User: My target is an ABC transporter ATPase from Cytophagia, possibly just one domain of it: MIVPFDALPETARVWIYQSDRSLQPGESDIIKSRISGFLEKWTAHGNTLHAGVDIVHAHFIIIGLDESLSGASGCSIDSLFRDLSALGKELNVDFFNRELIAFFVNNKVKLIRRGDLKTFFTEVNAEVLTFNNLVSTKGALEQTWLQAAKFGWLKRYMPTVTV

The starting design is a nanobody: QVQLVESGGGLVQAGGSLRLSCAASGAPYKLIAMTWFRQAPGKEREFVAAVELALGETTYLPSVKGRFTISRDNAKNTVYLQMSSLKPEDTAVYYCGGSEVLGGRRASDIDYWGQGTQVTVSS

Co-folded model of the target and the binder:
């Protein structure tokens, strides 16, 4: 069953899927419509799942689930993955490329390959904003999704600072 | 949708202080910056102060710098405007703005507006 993403509680479980490119005008509407159609029928163990979808910065598909009613199963998550994979093939977009790290630079999302991170950090400072796609609740999405790169795992790619 | 609700306005004597609050709800994870604007009768909305939500970096209208302080409480998705040494020319409706871009200093950069709260400074 589809619910408005805004109506989901802070305890709602979230998944963030990052596009490998900026989504074009109209593509976000297509994606939102297709995922909403999937979420209308989304179940676990025969129980209806109460879920919503949002698309942010033309790069992030965010799925939220109110687990207070019914939680997702492994099969439920696999079916979501398959729906997103099929949609990605239709649109020639990859939602699952873990080698791409998103930064917010000049008011746009900039994607940097993991292998290029050390070079990138010679060109920007440690306070460059990045997206922590590992947040797992709507509450964490609201608090810690966008953060300075120096506060997370990216610190190891930064130039060494002497005292 | 992001919803913004202002509070804390009122009538105050010149030289006095007020603290405005702006609470963000709905989809606050979309916001990059929150901004205070003000509008006096017959004038355009004027930038007052902005805060970038991840780093806490602030920007001020020169005429209010040193008198006004913008701050944020990330846990509450709330931004404050502490106003001190108020002058009659500070009289305006104060609006909270939220933007999905850095800066947020121009009204055209604001994606979400609150309803406004009146601040009146008497001489």
């Amino acid at each position: 069953m589809i619910v408005p993403f805004d109506a989901l509680p802070e305890t709602a479980r979230v998944w963030i899927y990052q596009s490998d490119r900026s989504l074009q005008p109209g593509e976000s509407d297509i994606i939102k419509s297709r995922i909403s159609g999937f979420l209308e029928k989304w179940t676990a163990h025969g129980n209806t799942l109460h879920a919503g979808v949002d698309i942010v910065h033309a790069h992030f598909i965010i799925i939220g689930l109110d687990e207070s009613l019914s939680g997702a199963s492994g099969c439920s998550i696999d079916s979501l993955f398959r729906d997103l994979s099929a949609l990605g093939k239709e649109l020639n977009v990859d939602f699952f490329n873990r080698e791409l790290i998103a930064f917010f630079v000049n008011n746009k999302v900039k994607l940097i390959r993991r292998g290029d991170l050390k070079t990138f950090f010679t060109e920007v400072n440690a306070e460059v904003l990045t997206f922590n796609n590992l947040v797992s609740t709507k509450g964490a999405l609201e608090q810690t999704w966008l953060q300075a790169a120096k506060f997370g795992w990216l610190k190891r790619y930064m130039p060494t600072v002497t005292v | 949708q992001v919803q913004l609700v202002e509070s804390g306005g009122g009538l105050v004597q010149a030289g006095g202080s007020l603290r405005l609050s702006c609470a963000a709800s709905g989809a606050p994870y979309k916001l990059i910056a929150m901004t205070w604007f003000r509008q006096a009768p017959g004038k355009e909305r004027e930038f007052v102060a902005a805060v970038e939500l991840a780093l806490g970096e602030t920007t001020y209208l020169p005429s209010v710098k040193g008198r006004f302080t913008i701050s944020r409480d990330n846990a509450k998705n709330t931004v404050y405007l502490q106003m001190s040494s108020l002058k009659p020319e500070d009289t305006a409706v104060y609006y909270c703005g939220g933007s999905e871009v850095l800066g947020g200093r121009r009204a055209s950069d604001i994606d979400y507006w609150g309803q406004g709260t009146q601040v009146t400074v008497s001489s």

How does it sit?

Model: The structures and outcomes here are all computed, with binding judged by scoring modelled interfaces. Numbering is sequential along each chain, not an antibody scheme.

In the binder's CDR1, Y29 nestles among the target's F5, V56, I62, L141, E142 and W145, while K30 forms a salt bridge with target D54. CDR2 lies against target L129, and CDR3 meets target F104 and N107.

User: What happens with Y29L, K30S and I32L?

Model: Besides their packing and salt bridge, Y29 hydrogen-bonds to target D54 and K30 touches target V56; I32 rests on target H57 and F104. The design scores far below the start, with no reliable pose. Losing both the aromatic ring and the charge may be responsible, but the mutations aren't separated.

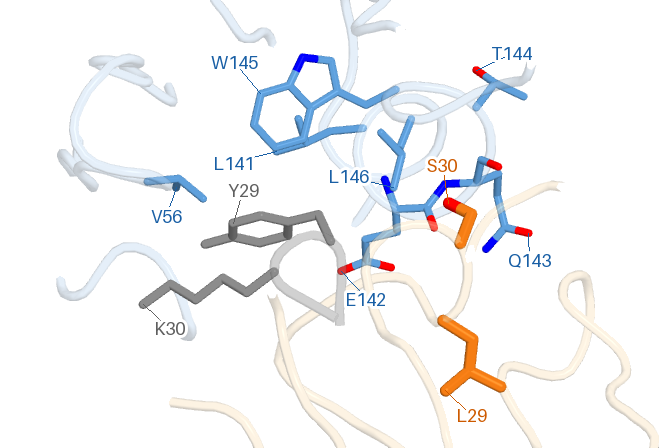
Y29L and K30S overlaid on the earlier pose near target V56, L141 and W145, with old side chains gray, new ones orange and target residues blue. Throughout, dashed lines are the polar contacts of just the one model drawn; a bond that most other predictions lack is treated as absent in the text.

User: And P28I alone?

Model: P28, in CDR1, leans on target E142. The predicted effect is positive. Isoleucine keeps that contact, though the binder's Y29 loses target W145. The contacts don't explain the gain; perhaps the loop settles better without proline's rigid ring. This becomes the parent sequence for further mutations.

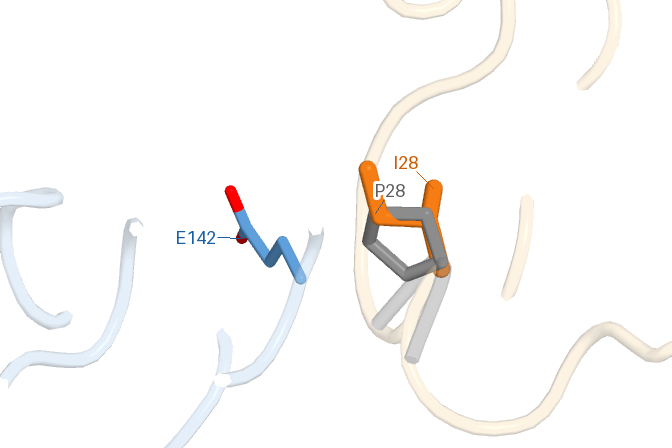
P28I beside target E142.

User: What about G26M, Y29T and L55I?

Model: G26 grazes target D6 and E142, Y29 occupies its largely hydrophobic niche, and L55 in CDR2 touches target L129 and A148. This design is far inferior by the score and has no dependable placement. Threonine is probably too short to replace tyrosine, though the other mutations could contribute.

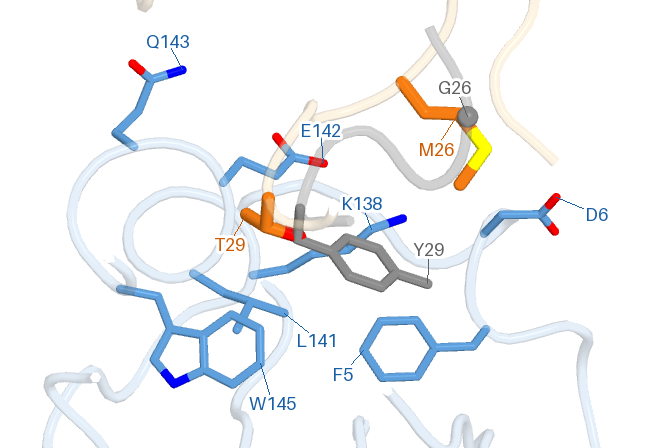
Y29T and G26M overlaid on the earlier pose near target F5, D6, L141 and E142.

User: How does K30R fare?

Model: K30 pairs with target D54 and lies against V56. The design scores level with the parent sequence, which stays. Arginine keeps both contacts and adds a hydrogen bond to the backbone of target I55, while the binder's L55 loses target A148. Either long, positive side chain seems suitable.

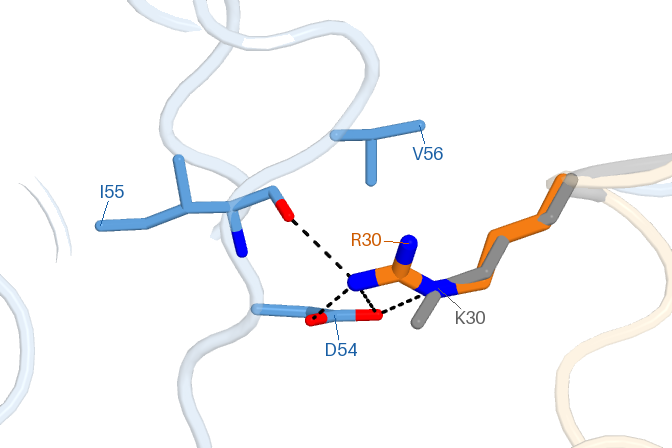
K30R with target D54, I55 and V56.

User: Suppose K30R comes with E57K and V101I?

Model: K30 has those same contacts, E57 in CDR2 sits near the like-charged target E127, and V101 in CDR3 touches target N107. The combination is predicted to stabilize the complex, and all three mutations carry forward.

K57 now forms a salt bridge with E127, I101 keeps N107, and the binder's L102 gains target L129. R30 bonds as before, though near the target's positive K32. Turning repulsion into attraction at 57 is a plausible cause, but it isn't tested alone.

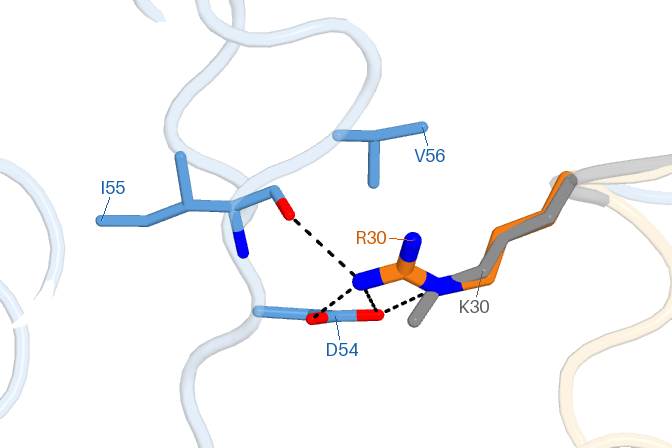
K30R, within the triple mutant, beside target D54, I55 and V56.

User: What do Y29W, I32W and I101T do?

Model: Y29 sits against target F5, V56, L141 and E142 and bonds to D54. I32 touches target H57, F104 and L146, and I101 meets target N107. By the model, the design is much less likely to bind, and its pose is uncertain. Two tryptophans may crowd CDR1's footing, and tryptophan lacks tyrosine's hydroxyl.

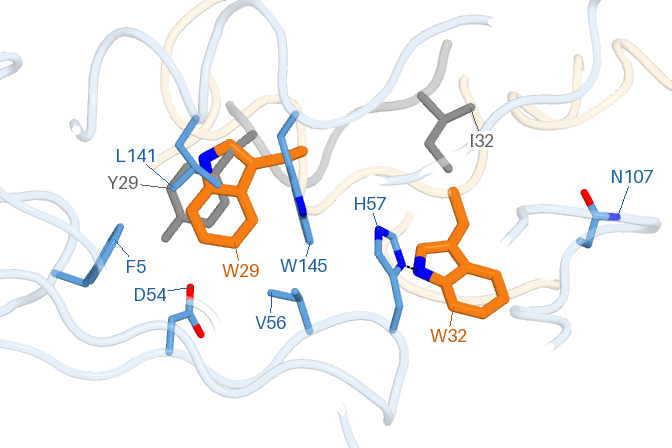
Y29W and I32W near target F5, D54, V56 and H57.

User: And I32Y, L55T and K57S?

Model: I32 rests on the target's H57, F104 and L146, L55 on its E127, L129 and A148, and K57 pairs with its E127. The predicted effect is strongly negative.

Y32 keeps isoleucine's partners and adds a hydrogen bond to H57, but T55 only brushes L129, S57 has no lasting contact, and the binder's R30 loses target V56. The lost salt bridge or a CDR1 shifted by tyrosine might outweigh the new bond.

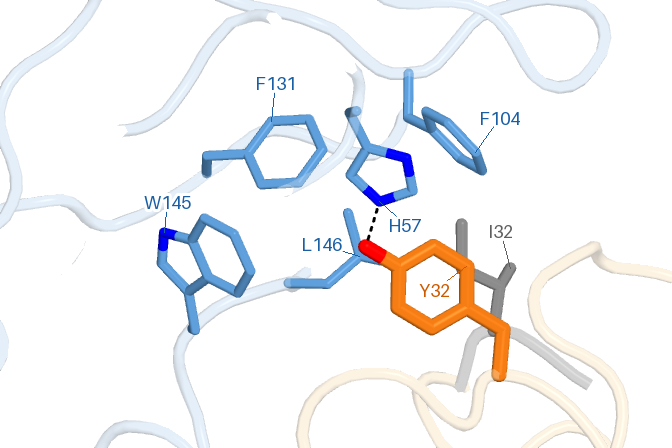
I32Y among target H57, F104 and L146.

User: What about A54F, L55R and L102H?

Model: The binder's A54, in CDR2, touches target L129 and L146, and L55 also lies on L129. L102 packs against target F104 and L129, with a backbone hydrogen bond to N107. The design falls far below the parent sequence in score, with no trustworthy pose. Added bulk and polarity probably suit this hydrophobic patch poorly.

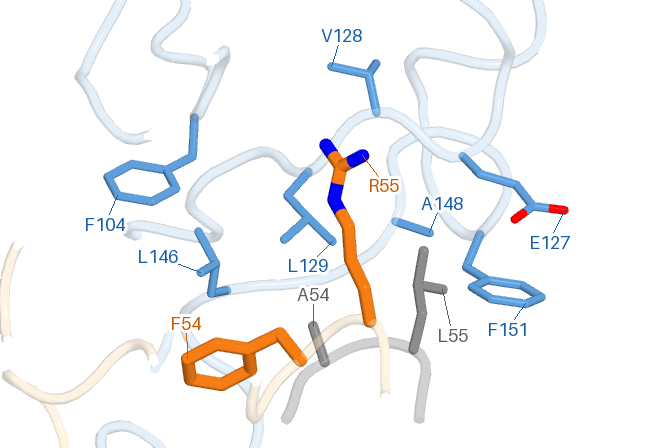
L55R and A54F near target E127, L129, L146 and A148.

User: Does A33S matter?

Model: A33, in CDR1, has no persistent contact with the target. The predicted effect is neutral, so the parent sequence stands. Serine makes none either, which probably explains the tolerance.

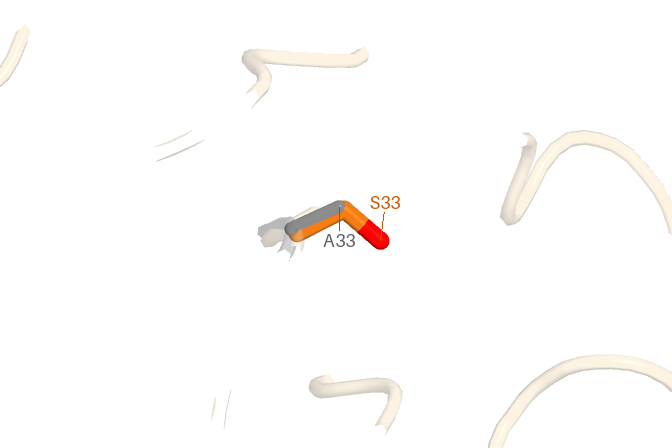
A33S, with no target residue near enough to draw.

User: How about G26D, R30V and A54V?

Model: G26 skims target D6 and E142, R30 bonds to target D54 and the I55 backbone, and the binder's A54 meets target L129 and L146. These mutations are predicted to destabilize the complex severely, leaving its geometry unresolved. Removing a positive charge and adding a negative one beside acidic residues could explain it, as could crowding at 54.

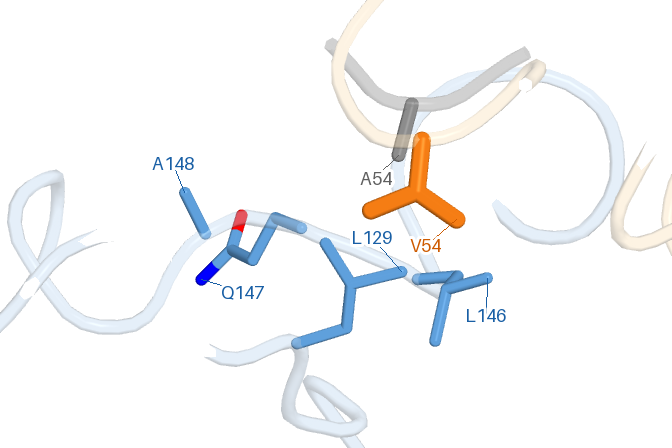
A54V overlaid on the earlier pose near target L129, L146 and A148.

User: And L55F, E100V and I101V?

Model: L55 touches target E127, L129 and A148, E100 in CDR3 grazes target H57 and F104, and I101 meets target N107. The design is much inferior by the score, without a credible pose. Valine at 101 is accommodated in earlier designs, so suspicion falls more on phenylalanine's bulk or the lost glutamate.

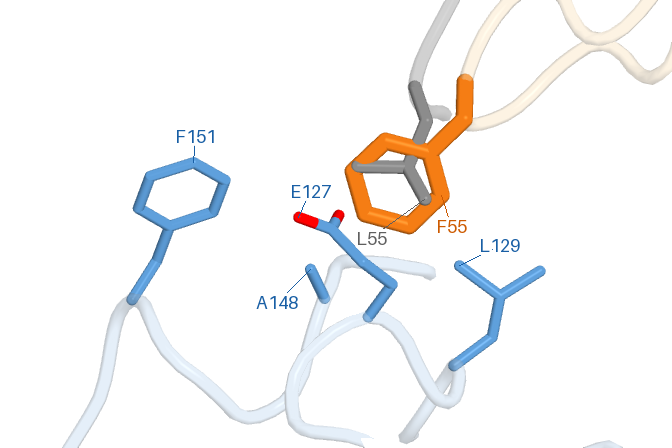
L55F near target E127, L129, A148 and F151.

User: What does I110V do?

Model: I110, in CDR3, makes no regular contact with the target. The design scores about the same and isn't kept. Valine also stays clear, so one methyl group here seems unimportant.

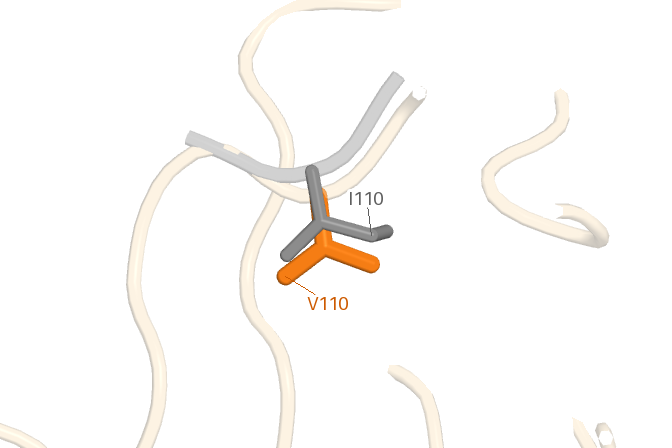
I110V, with no target residue within drawing range.

User: And M34V?

Model: M34, in CDR1, has no stable target contact. By the model, binding is about as likely as before, and the parent sequence remains. Valine gains no contact, and the binder's I32 loses target H57, apparently at little cost.

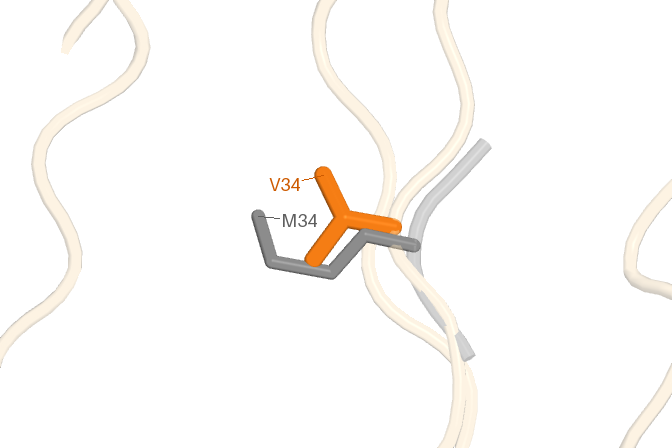
M34V, with no target residue close enough to show.

User: What happens with R30N, I32V and E100H?

Model: R30 engages target D54, I55 and V56, I32 rests on target H57, F104 and L146, and E100 brushes H57 and F104. This design scores below the parent sequence. N30 keeps only V56, V32 loses H57, and H100 just grazes F104. Since the H57 contact also disappears harmlessly with M34V, losing arginine's bonds is the likelier cause.

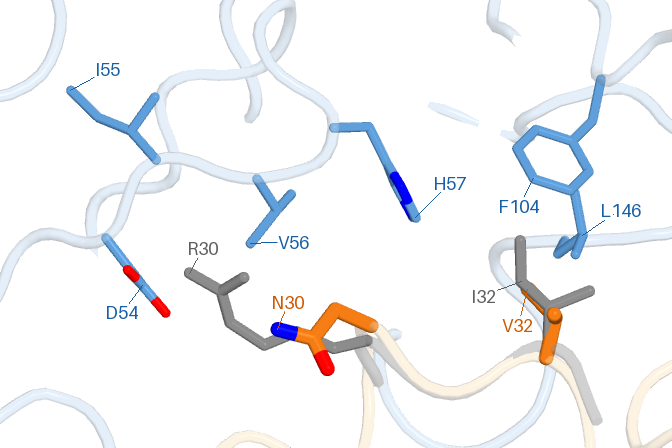
R30N and I32V near target D54, V56, H57 and F104.

User: What about R30P, A54G and L102Y?

Model: R30 supplies the salt bridge to target D54, the binder's A54 touches target L129 and L146, and L102 meets target F104, L129 and N107. The predicted effect is heavily negative, and the model finds no convincing pose. Proline removes the charge, glycine the packing methyl, and tyrosine adds bulk; any could contribute.

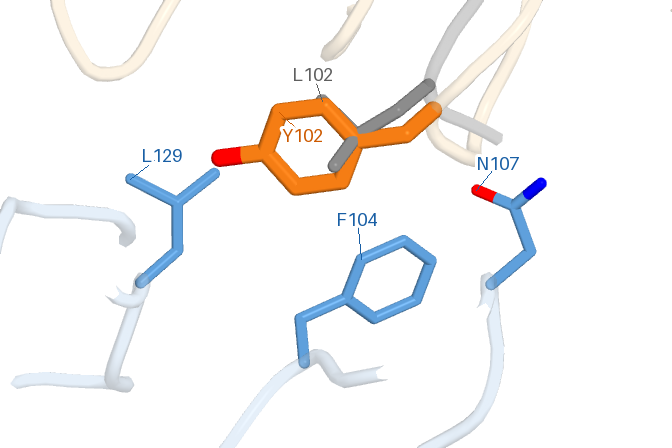
L102Y overlaid on the earlier pose near target F104, N107 and L129.

User: And L55T, G104V and R106K?

Model: L55 lies on target E127, L129 and A148, while the binder's G104 and R106, in CDR3, have no consistent target contact. The design is superior by the score and becomes the parent sequence.

T55 only skims L129, and neither V104 nor K106 gains a lasting contact, so contacts don't explain the improvement. A change in CDR3's shape is one possibility. The result also suggests L55T alone doesn't account for the earlier drop with I32Y and K57S.

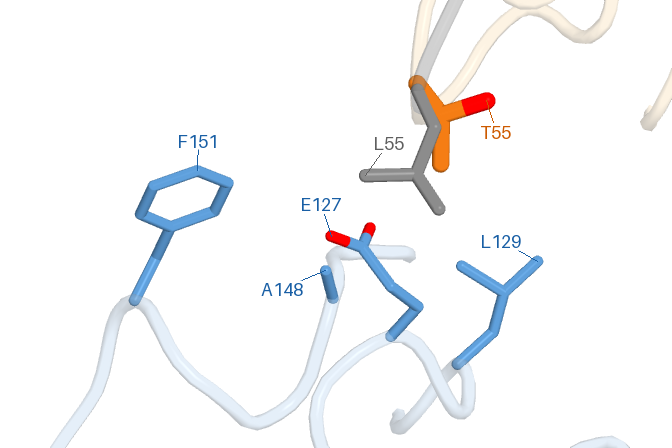
L55T near target E127, L129 and A148.

User: Which design is best overall?

Model: That one, carrying P28I, K30R, L55T, E57K, V101I, G104V and R106K. It scores far above the start, and its interface is predicted with confidence.

Its sequence is: QVQLVESGGGLVQAGGSLRLSCAASGAIYRLIAMTWFRQAPGKEREFVAAVELATGKTTYLPSVKGRFTISRDNAKNTVYLQMSSLKPEDTAVYYCGGSEILGVRKASDIDYWGQGTQVTVSS

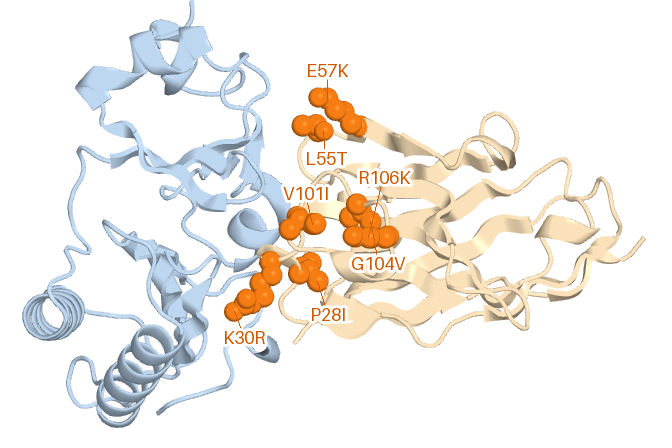
The final complex, with the target pale blue, the binder pale orange and side chains that differ from the start as orange spheres.

User: So what does this target want from a binder?

Model: The predictions favor a CDR1 with isoleucine at 28 against target E142, and tyrosine at 29, packing on target F5, V56 and L141 and bonding to D54. They favor arginine or lysine at 30 for that same aspartate, and isoleucine at 32 against target F104 and L146.

Elsewhere they favor a small alanine at 54 and leucine at 102 around target L129, with I101 and the L102 backbone meeting target N107. The binder's framework N74 and N77 add hydrogen bonds to target Q143. Lysine at 57 arrives with an improvement, though its salt bridge isn't among the final design's main contacts. Position 55 can take threonine, and 33, 34 and 110 tolerate the modest changes tried.

The predictions argue against replacing Y29, removing the positive charge at 30, or putting large aromatics at 32, 54, 55 or 102. Those warnings all come from combined mutations, so each position's share remains uncertain.